Target, the Holliday junction resolvase RusA: MVITIPGKPVGKARPRFRRAGFKVITYTPPENKKYEKEVARIYKQSIGVLYTDIPLRVRILAKFPIPESWSKKNKEKALKGEIKPNKKPDLDNIAKIILDGLNGVAYTDDKQVTSLEIEKVYSDEPCVVVYIAEDE

Starting design, a 77-residue helical minibinder: QSSREFEREFRRLLRDPRKRRRARRYYREYRQNRRFLREAFRKGKKSGRYFRYRLEYRWARQEFARTRRLFRRLARQ

Computed backbone of the complex, before any changes:
């Protein structure tokens, strides 16, 4: 399967804390939960398969917006891949939020993900492209 | 390999109850990856320098080829 999550890449933030009576509860920030739900929605709308009990390979292409303030020369270098997104969010946090959003809709357990590849690039079409398939 | 040969093999696999579900899944993935690959190629040609999207195009090609291999492996089982 291949899906496209529109908008600039989002990374999973650290859990937040709140007090609930005599306990401390950890929770996902609301903006992260919104993004995870959007990932799940897009996967479901793509008629995405729920892969049960098979090993999966996931590839994630994080396409970052090119700053409008950059010179024409630097924008062209970025599109060619000669300049890389050396900026937040970090690749591992991008992978985490995508994989958390896919949990329960693409796979039943994230142990099924036996191969993960992720890369950052600049693009004039910022989005996150996600490939999911049976791992050979 | 022609798309008519691929379509004939798909129709053959649909007649096997043990392979039918996987054949439908791999065929859907094949078509989706083919469409995505065509779009990635068109974006490169539209810009006049398709290497602007070289990584995206490379990954789309690799994923399309992989779905074809999975489908062919199913046909041989």
């Amino acid at each position: 399967m291949v899906i496209t999550i529109p908008g600039k890449p989002v990374g999973k933030a650290r859990p937040r804390f709140r007090r609930a009576g005599f306990k401390v509860i950890t929770y996902t920030p609301p903006e992260n939960k919104k993004y995870e739900k959007e990932v799940a929605r897009i996967y479901k709308q793509s008629i995405g398969v729920l892969y049960t009990d098979i090993p999966l390979r996931v590839r994630i292409l994080a396409k970052f917006p090119i700053p409008e303030s950059w010179s024409k020369k630097n924008k062209e270098k970025a599109l060619k891949g000669e300049i890389k997104p050396n900026k937040k969010p970090d690749l591992d946090n991008i992978a985490k939020i995508i994989l958390d959003g896919l949990n329960g809709v693409a796979y039943t357990d994230d142990k099924q993900v036996t191969s993960l590849e992720i890369e950052k690039v600049y693009s004039d079409e910022p989005c996150v492209v996600v490939y999911i398939a049976e791992d050979e | 390999q022609s798309s008519r040969e691929f379509e004939r093999e798909f129709r053959r696999l649909l007649r096997d109850p043990r392979k039918r579900r996987r054949a439908r899944r791999y065929y859907r993935e094949y078509r989706q990856n083919r469409r995505f690959l065509r779009e990635a190629f068109r974006k490169g040609k539209k810009s006049g320098r398709y290497f602007r999207y070289r990584l995206e195009y490379r990954w789309a090609r690799q994923e399309f080829a992989r779905t074809r291999r999975l489908f062919r492996r199913l046909a041989r089982q």

The site lies across the target's strands, where Val2, Leu61, Val129 and Tyr131 offer a nonpolar surface beside the basic Arg57, Arg59 and Lys63. Binder helix 3 crosses these strands and reaches the target's acidic tail, Glu134 to Glu136, while helix 2 covers its N-terminus. All structures and binding effects here are computed, not measured.

## Step 1: Positions 36, 55 and 63

The binder takes Phe36 to Met, Leu55 to Lys and Glu63 to Phe. On the target, Phe36 rests against Val2, Val129 and Tyr131, Leu55 meets Leu61 and Glu119, and Glu63 pairs with Arg57 and Arg59.

Computed binding goes down sharply, and the starting design stays the parent. No reliable pose emerges, so lost packing and charge pairing are only plausible causes.

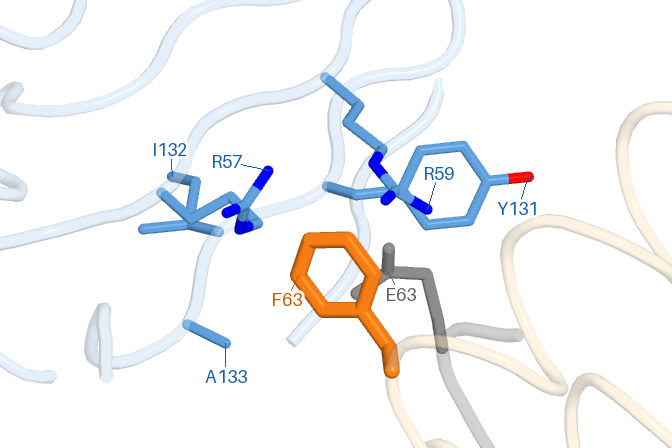
Binder Glu63 to Phe, old side chain gray and new orange, with target Arg57, Arg59 and Tyr131 in blue. The close-ups each come from a single predicted structure, whose polar contacts are dashed; the text follows the consensus of the predictions, so the two can differ.

## Step 2: Positions 32, 51 and 64

The substitutions are Gln32 to Ser, Phe51 to Tyr and Phe64 to Met. Gln32 touches target Met1 and Val2, hydrogen-bonding to the latter's backbone; neither helix 3 phenylalanine makes lasting contact.

Predicted affinity rises, and this becomes the parent. Ser32 keeps the backbone bond, and Met64 stays off the interface. Binder Tyr51 hydrogen-bonds to target Glu76 and lies against Leu79 and Lys80, so its hydroxyl may help, though its effect is not isolated.

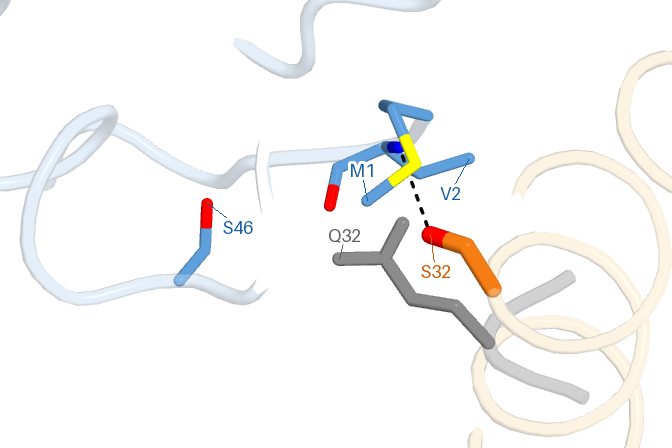
Binder Gln32 to Ser beside target Met1, Val2 and Ser46.

## Step 3: Positions 49, 56 and 59

Next come Arg49 to Tyr in the binder's loop, and Glu56 to Phe and Trp59 to Arg in helix 3. Arg49 pairs with target Glu76 and Glu56 with target Lys63, while Trp59 covers target Arg59, Ile60, Leu61, Glu119 and Tyr131.

The variant scores far below the parent and is dropped. It cannot be placed reliably; plausibly, it suffers from losing salt bridges and replacing a broad ring with positive charge beside a target arginine.

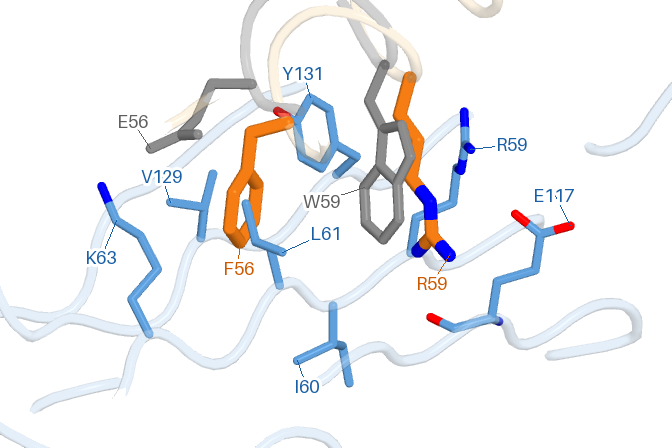
Binder Glu56 to Phe and Trp59 to Arg, overlaid on the parent's pose, with target Arg59, Leu61 and Lys63.

## Step 4: Positions 36, 49 and 54

This step makes Phe36 to Leu, Arg49 to His and Arg54 to Tyr. Phe36 sits on the target's nonpolar patch, Arg49 pairs with its Glu76, and Arg54 lies near its Lys84.

The set is computed to be unfavorable, so the parent stands. Leu36 misses target Val129, and neither His49 nor Tyr54 holds a contact. Thinner packing or the missing salt bridge could be responsible.

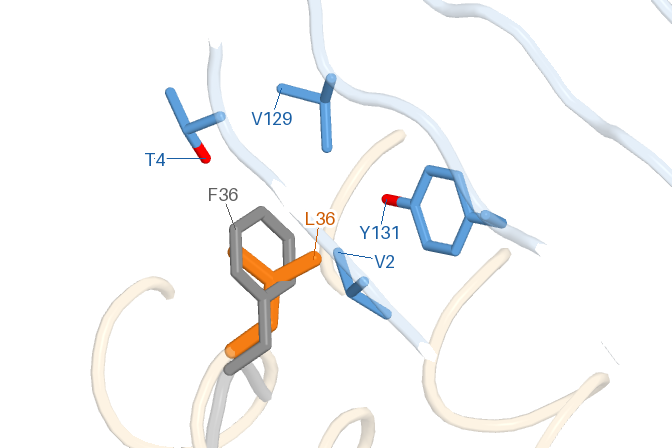
Binder Phe36 to Leu with target Val2, Val129 and Tyr131.

## Step 5: Positions 26, 28 and 56

Helix 2 takes Tyr26 to Leu and Arg28 to Met, and helix 3 Glu56 to Asp. Tyr26 hydrogen-bonds to target Glu134, Arg28 touches target Val49, and Glu56 contacts target Leu61, Lys63 and Tyr131.

Computed binding goes up, and all three are carried forward. Leu26 only grazes target Glu134, and Asp56 retains just the Lys63 salt bridge. Met28 spans target Met1 and Val49, nonpolar neighbors that may suit it better than arginine.

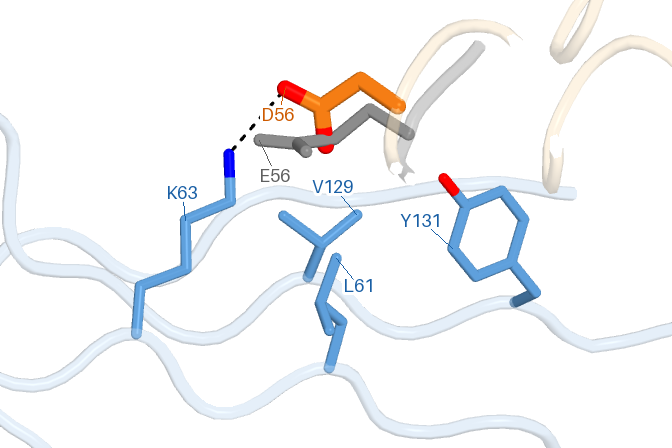
Binder Glu56 to Asp near target Leu61, Lys63 and Tyr131.

## Step 6: Positions 29, 36, 63 and 73

Glu29 to Tyr, Phe36 to Val, Glu63 to Asp and Arg73 to Gln arrive together. Glu29 hydrogen-bonds to target Tyr51 and the Glu134 backbone. Phe36 covers the target's Val2 and Val129, Glu63 pairs with its Arg57 and Arg59, and Arg73 with its Glu136.

Predicted affinity falls steeply, and the parent is retained. Without a dependable pose, contacts cannot say which substitution matters.

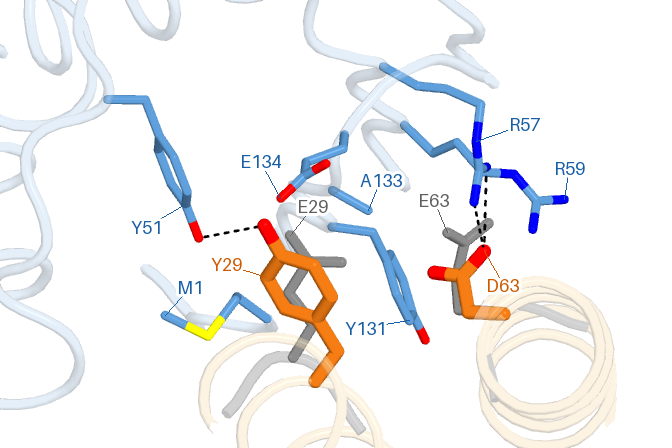
Binder Glu29 to Tyr and Glu63 to Asp with target Tyr51, Arg57, Arg59 and Glu134.

## Step 7: Positions 52, 55 and 66

Helix 3 receives Arg52 to Lys, Leu55 to Ile and Arg66 to Ala. Arg52 pairs with target Asp124, and Leu55 touches target Leu61 and Val121. Arg66 forms salt bridges with the acidic tail but sits close to target Arg57.

Computed binding is essentially unchanged, and the parent stays. Lys52 keeps the Asp124 pairing, Ile55 still meets Leu61, and Ala66 touches target Glu136. Relief from repulsion may offset the lost bridges to the tail.

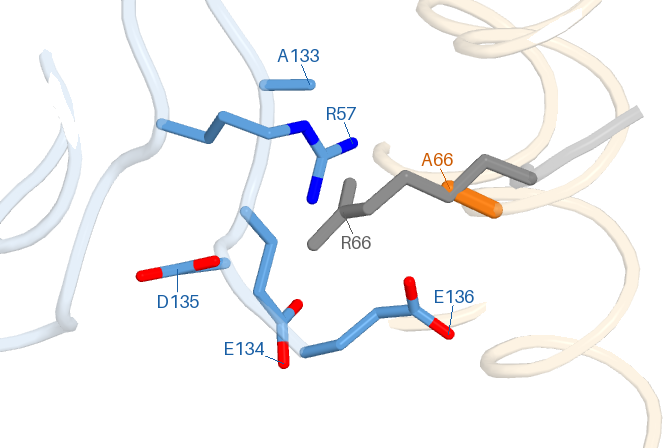
Binder Arg66 to Ala with target Arg57, Asp135 and Glu136.

## Step 8: Positions 26, 60 and 63

Here the substitutions are Leu26 to Tyr, Ala60 to Val and Glu63 to Asn. Leu26 grazes target Glu134, Ala60 grazes target Tyr131, and Glu63 pairs with target Arg57 and Arg59.

The combination is predicted to be very harmful and is discarded. Tyr26 regains its Glu134 hydrogen bond, Asn63 hydrogen-bonds to Arg59 in place of the salt bridges, and Val60 has no stable contact. Valine's poor fit to helices could contribute, but the contacts do not single out a cause.

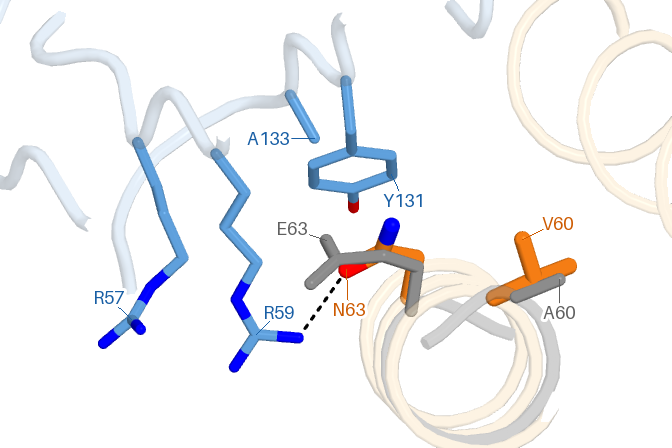
Binder Glu63 to Asn and Ala60 to Val near target Arg57, Arg59 and Tyr131.

## Step 9: Positions 36, 52, 62 and 66

Phe36 to His and Gln62 to Glu accompany Arg52 to Lys and Arg66 to Ala. Phe36 touches target Val2 and Val129, Gln62 hydrogen-bonds to target Arg59, and the binder arginines pair with target Asp124 and the tail, respectively.

This variant scores above the parent and replaces it. His36 keeps the packing and hydrogen-bonds to target Tyr131, while Glu62 forms a salt bridge with Arg59. Since Lys52 and Ala66 belonged to the neutral set in step 7, His36, Glu62 or both probably supply the gain.

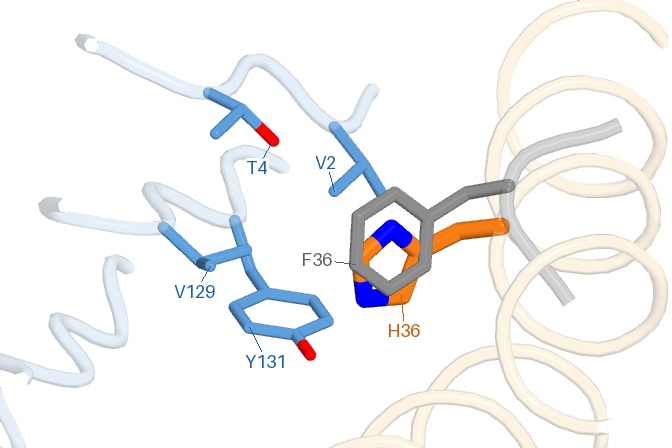
Binder Phe36 to His with target Val2, Val129 and Tyr131.

## Step 10: Positions 51, 53, 54 and 66

The binder takes Tyr51 to Phe, Tyr53 to Ala, Arg54 to Pro and Ala66 to Tyr. Its Tyr51 hydrogen-bonds to target Glu76, and Arg54 to the backbone of target Leu79. Tyr53 brushes target Lys63 and Glu125, and Ala66 touches the tail.

Predicted affinity falls a long way, and none is kept. Tyr66 gains hydrogen bonds to the tail's backbone, but positions 51, 53 and 54 disengage. Phenylalanine lacks the bonding hydroxyl, and proline may distort helix 3.

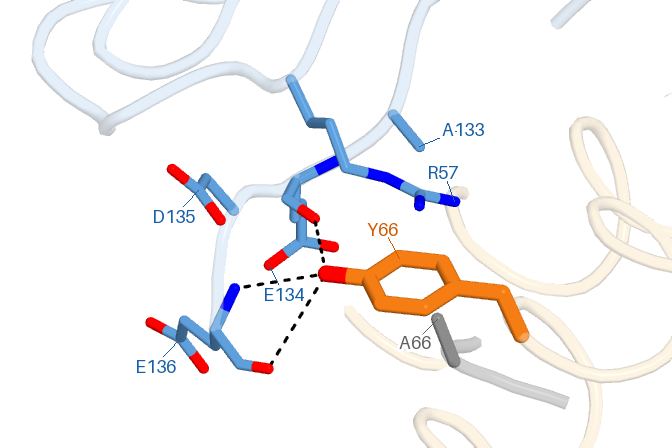
Binder Ala66 to Tyr with target Arg57, Glu134 and Glu136.

## Step 11: Positions 52, 56 and 63

Lys52 to Asn, Asp56 to Glu and Glu63 to Ala alter the respective partners of target Asp124, Lys63, and the Arg57 and Arg59 pair.

The result scores well below the parent and is set aside. The pose shifts: Glu56 still pairs with Lys63, but Asn52 meets target Val121, and Ala63 target Met1 and Tyr131. Losing charge pairs at separate places may let the binder slide.

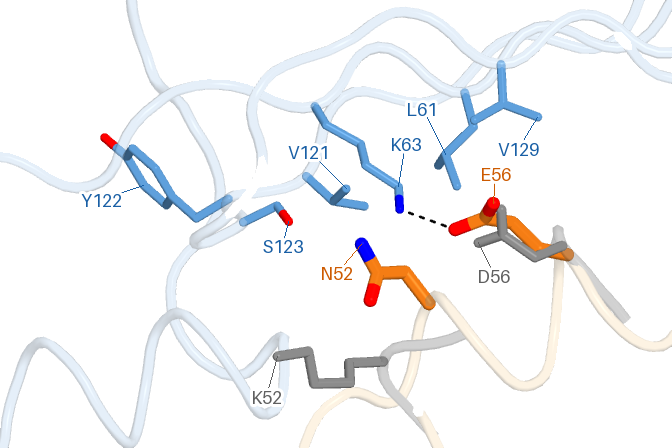
Binder Lys52 to Asn and Asp56 to Glu, with the parent overlaid on the new pose, near target Lys63, Val121 and Val129.

## Step 12: Positions 29, 55 and 60

This step combines Glu29 to Tyr, Leu55 to Met and Ala60 to Tyr. Glu29 hydrogen-bonds to the target's Tyr51 and Glu134, Leu55 touches its Leu61 and Glu119, and Ala60 skims its Tyr131.

Together they are computed to be strongly unfavorable, leaving the parent in place. Tyr29 lies against target Met1 and Ile47 without those hydrogen bonds, Met55 keeps only Leu61, and Tyr60 makes little contact. Helix 2 may have lost an anchor.

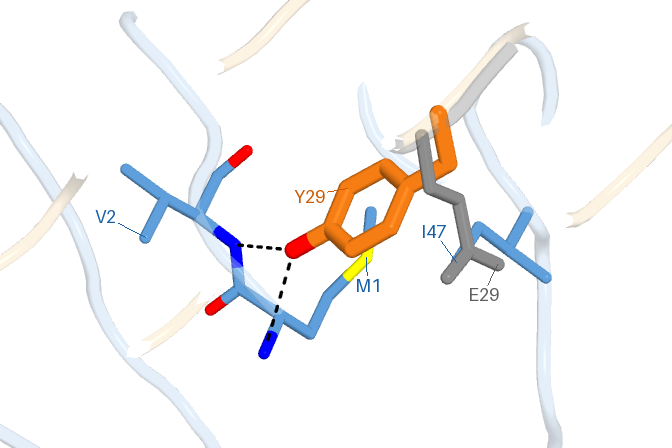
Binder Glu29 to Tyr, with the parent overlaid on the new pose, near target Met1, Val2 and Ile47.

## Step 13: Positions 55, 56 and 66

The substitutions are Leu55 to Ala, Asp56 to Phe and Ala66 to Thr. Leu55 rests on the target's Leu61 and Glu119, Asp56 pairs with its Lys63, and Ala66 touches its Glu136.

Computed binding goes down markedly, and the parent holds. Thr66 adds contact with target Arg57, but Ala55 and Phe56 scarcely reach the surface, and binder Tyr51 loses its hydrogen bond. Lost packing and charge pairing probably loosen this end of helix 3.

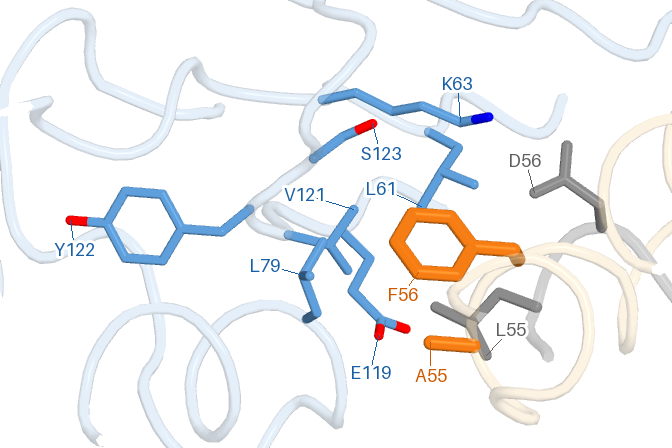
Binder Leu55 to Ala and Asp56 to Phe with target Leu61, Lys63 and Glu119.

## Step 14: Positions 22, 59 and 66

Now come Arg22 to Glu, Trp59 to Asn and Ala66 to Leu. Arg22, in helix 2, pairs with target Glu134, Trp59 spreads across the strands, and Ala66 touches target Glu136.

The trio is predicted to be harmful and is not adopted. Leu66 keeps its contact, but Glu22 faces a like charge. Asn59 hydrogen-bonds to target Arg59 and touches Tyr131, covering much less than tryptophan. Either repulsion or reduced packing could explain the drop.

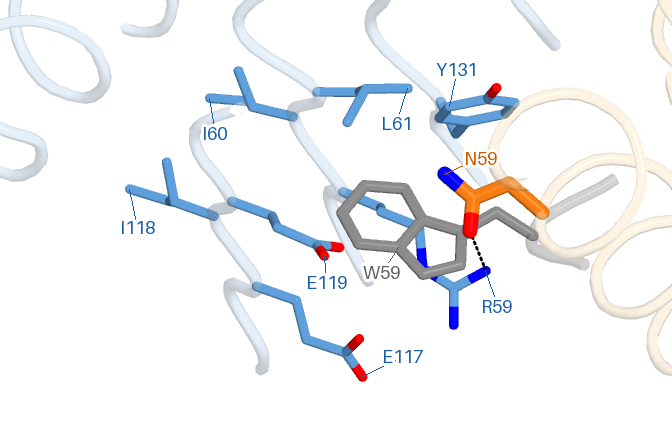
Binder Trp59 to Asn with target Arg59, Leu61, Glu119 and Tyr131.

## Step 15: Positions 15, 55 and 76

Arg15 to Gly, in helix 1, joins Leu55 to Ile and Arg76 to Ala. Of these, only Leu55 steadily touches the target, at Leu61 and Glu119.

The set is predicted to be harmless but no better, so the parent remains. Ile55 has the same partners, suggesting that either branched side chain fits; the other positions remain off the interface.

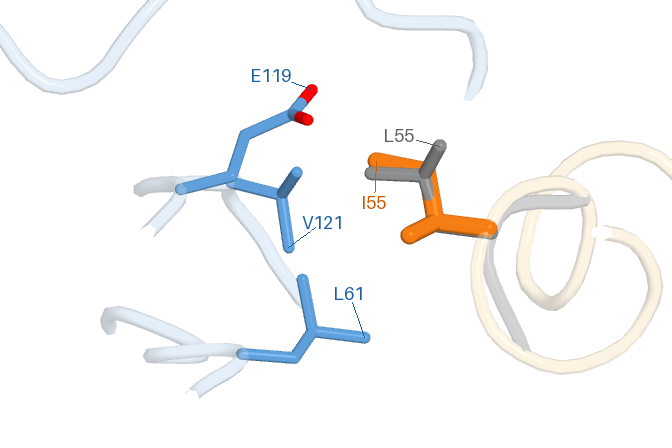
Binder Leu55 to Ile with target Leu61, Glu119 and Val121.

## Step 16: Positions 33, 53 and 63

The binder receives Asn33 to Glu, Tyr53 to Gln and Glu63 to Lys. Asn33 touches the target's Val2, Tyr53 brushes its Lys63 and Glu125, and Glu63 pairs with its Arg57 and Arg59.

Predicted affinity falls heavily, and the variant is dropped. Glu33 still touches Val2, Gln53 makes no lasting contact, and the new lysine meets target Ala133. A positive charge is probably unwelcome beside the target's arginines.

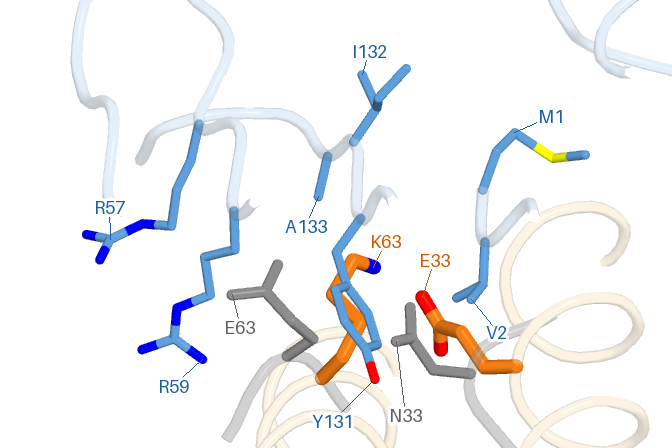
Binder Glu63 to Lys and Asn33 to Glu with target Val2, Arg57, Arg59 and Ala133.

## Step 17: Positions 55, 63 and 76

Leu55 to Ile and Arg76 to Ala return with Glu63 to Asn. Leu55 touches target Leu61 and Glu119, Arg76 has no steady partner, and Glu63 pairs with target Arg57 and Arg59.

The variant scores about level with the parent, which is kept. Ile55 preserves the packing, and Asn63 hydrogen-bonds to Arg59. The salt bridges at position 63 thus appear dispensable here, perhaps because binder Glu62 also faces Arg59. Step 8 lacked Glu62 and carried Val60 and Tyr26, any of which might explain the difference.

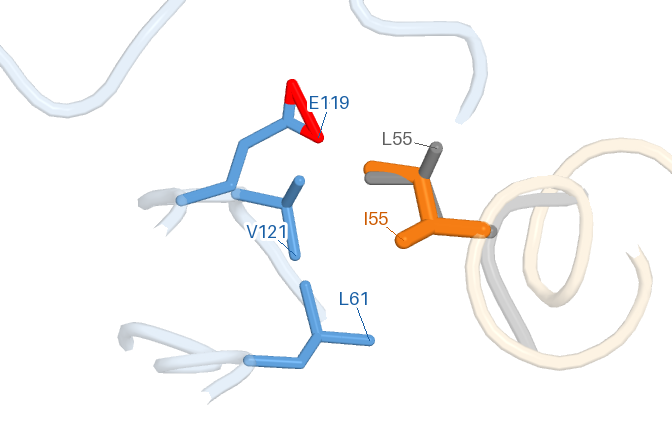
Binder Leu55 to Ile beside target Leu61, Glu119 and Val121.

## What the target wants

The best design carries the substitutions of steps 2, 5 and 9 and scores far above the start: QSSREFEREFRRLLRDPRKRRRARRLYMEYRSNRRHLREAFRKGKKSGRYYKYRLDYRWAREEMAATRRLFRRLARQ

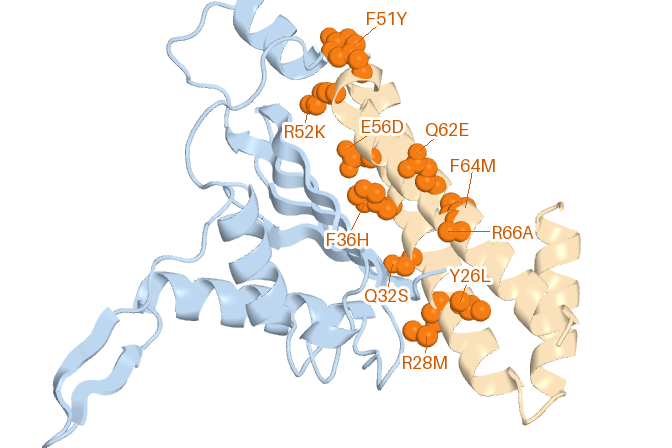
The final complex, with the target pale blue, the binder pale orange and side chains that differ from the start as orange spheres.

On helix 3, the predictions favor a broad tryptophan at 59 and leucine or isoleucine at 55, both over target Leu61. Around them, acids at 56 and 62 meet target Lys63 and Arg59. Position 63 suits glutamate, with asparagine tolerated in the final background. Tyrosine at 51 extends the interface to target Glu76, Leu79 and Lys80, a basic residue at 52 meets target Asp124, and alanine suffices at 66.

On helix 2, they favor methionine at 28, hydrogen-bonding glutamate at 29, a ring such as histidine at 36, and arginines at 22 and 25 facing target Glu134.

They disfavor designs that put positive charge beside the target's arginines, strip down positions 55 or 59, replace the acids at 29, 56 or 63 with aromatics, enlarge Ala60, or put proline at 54. Because every step changes several residues, each of these preferences remains an inference.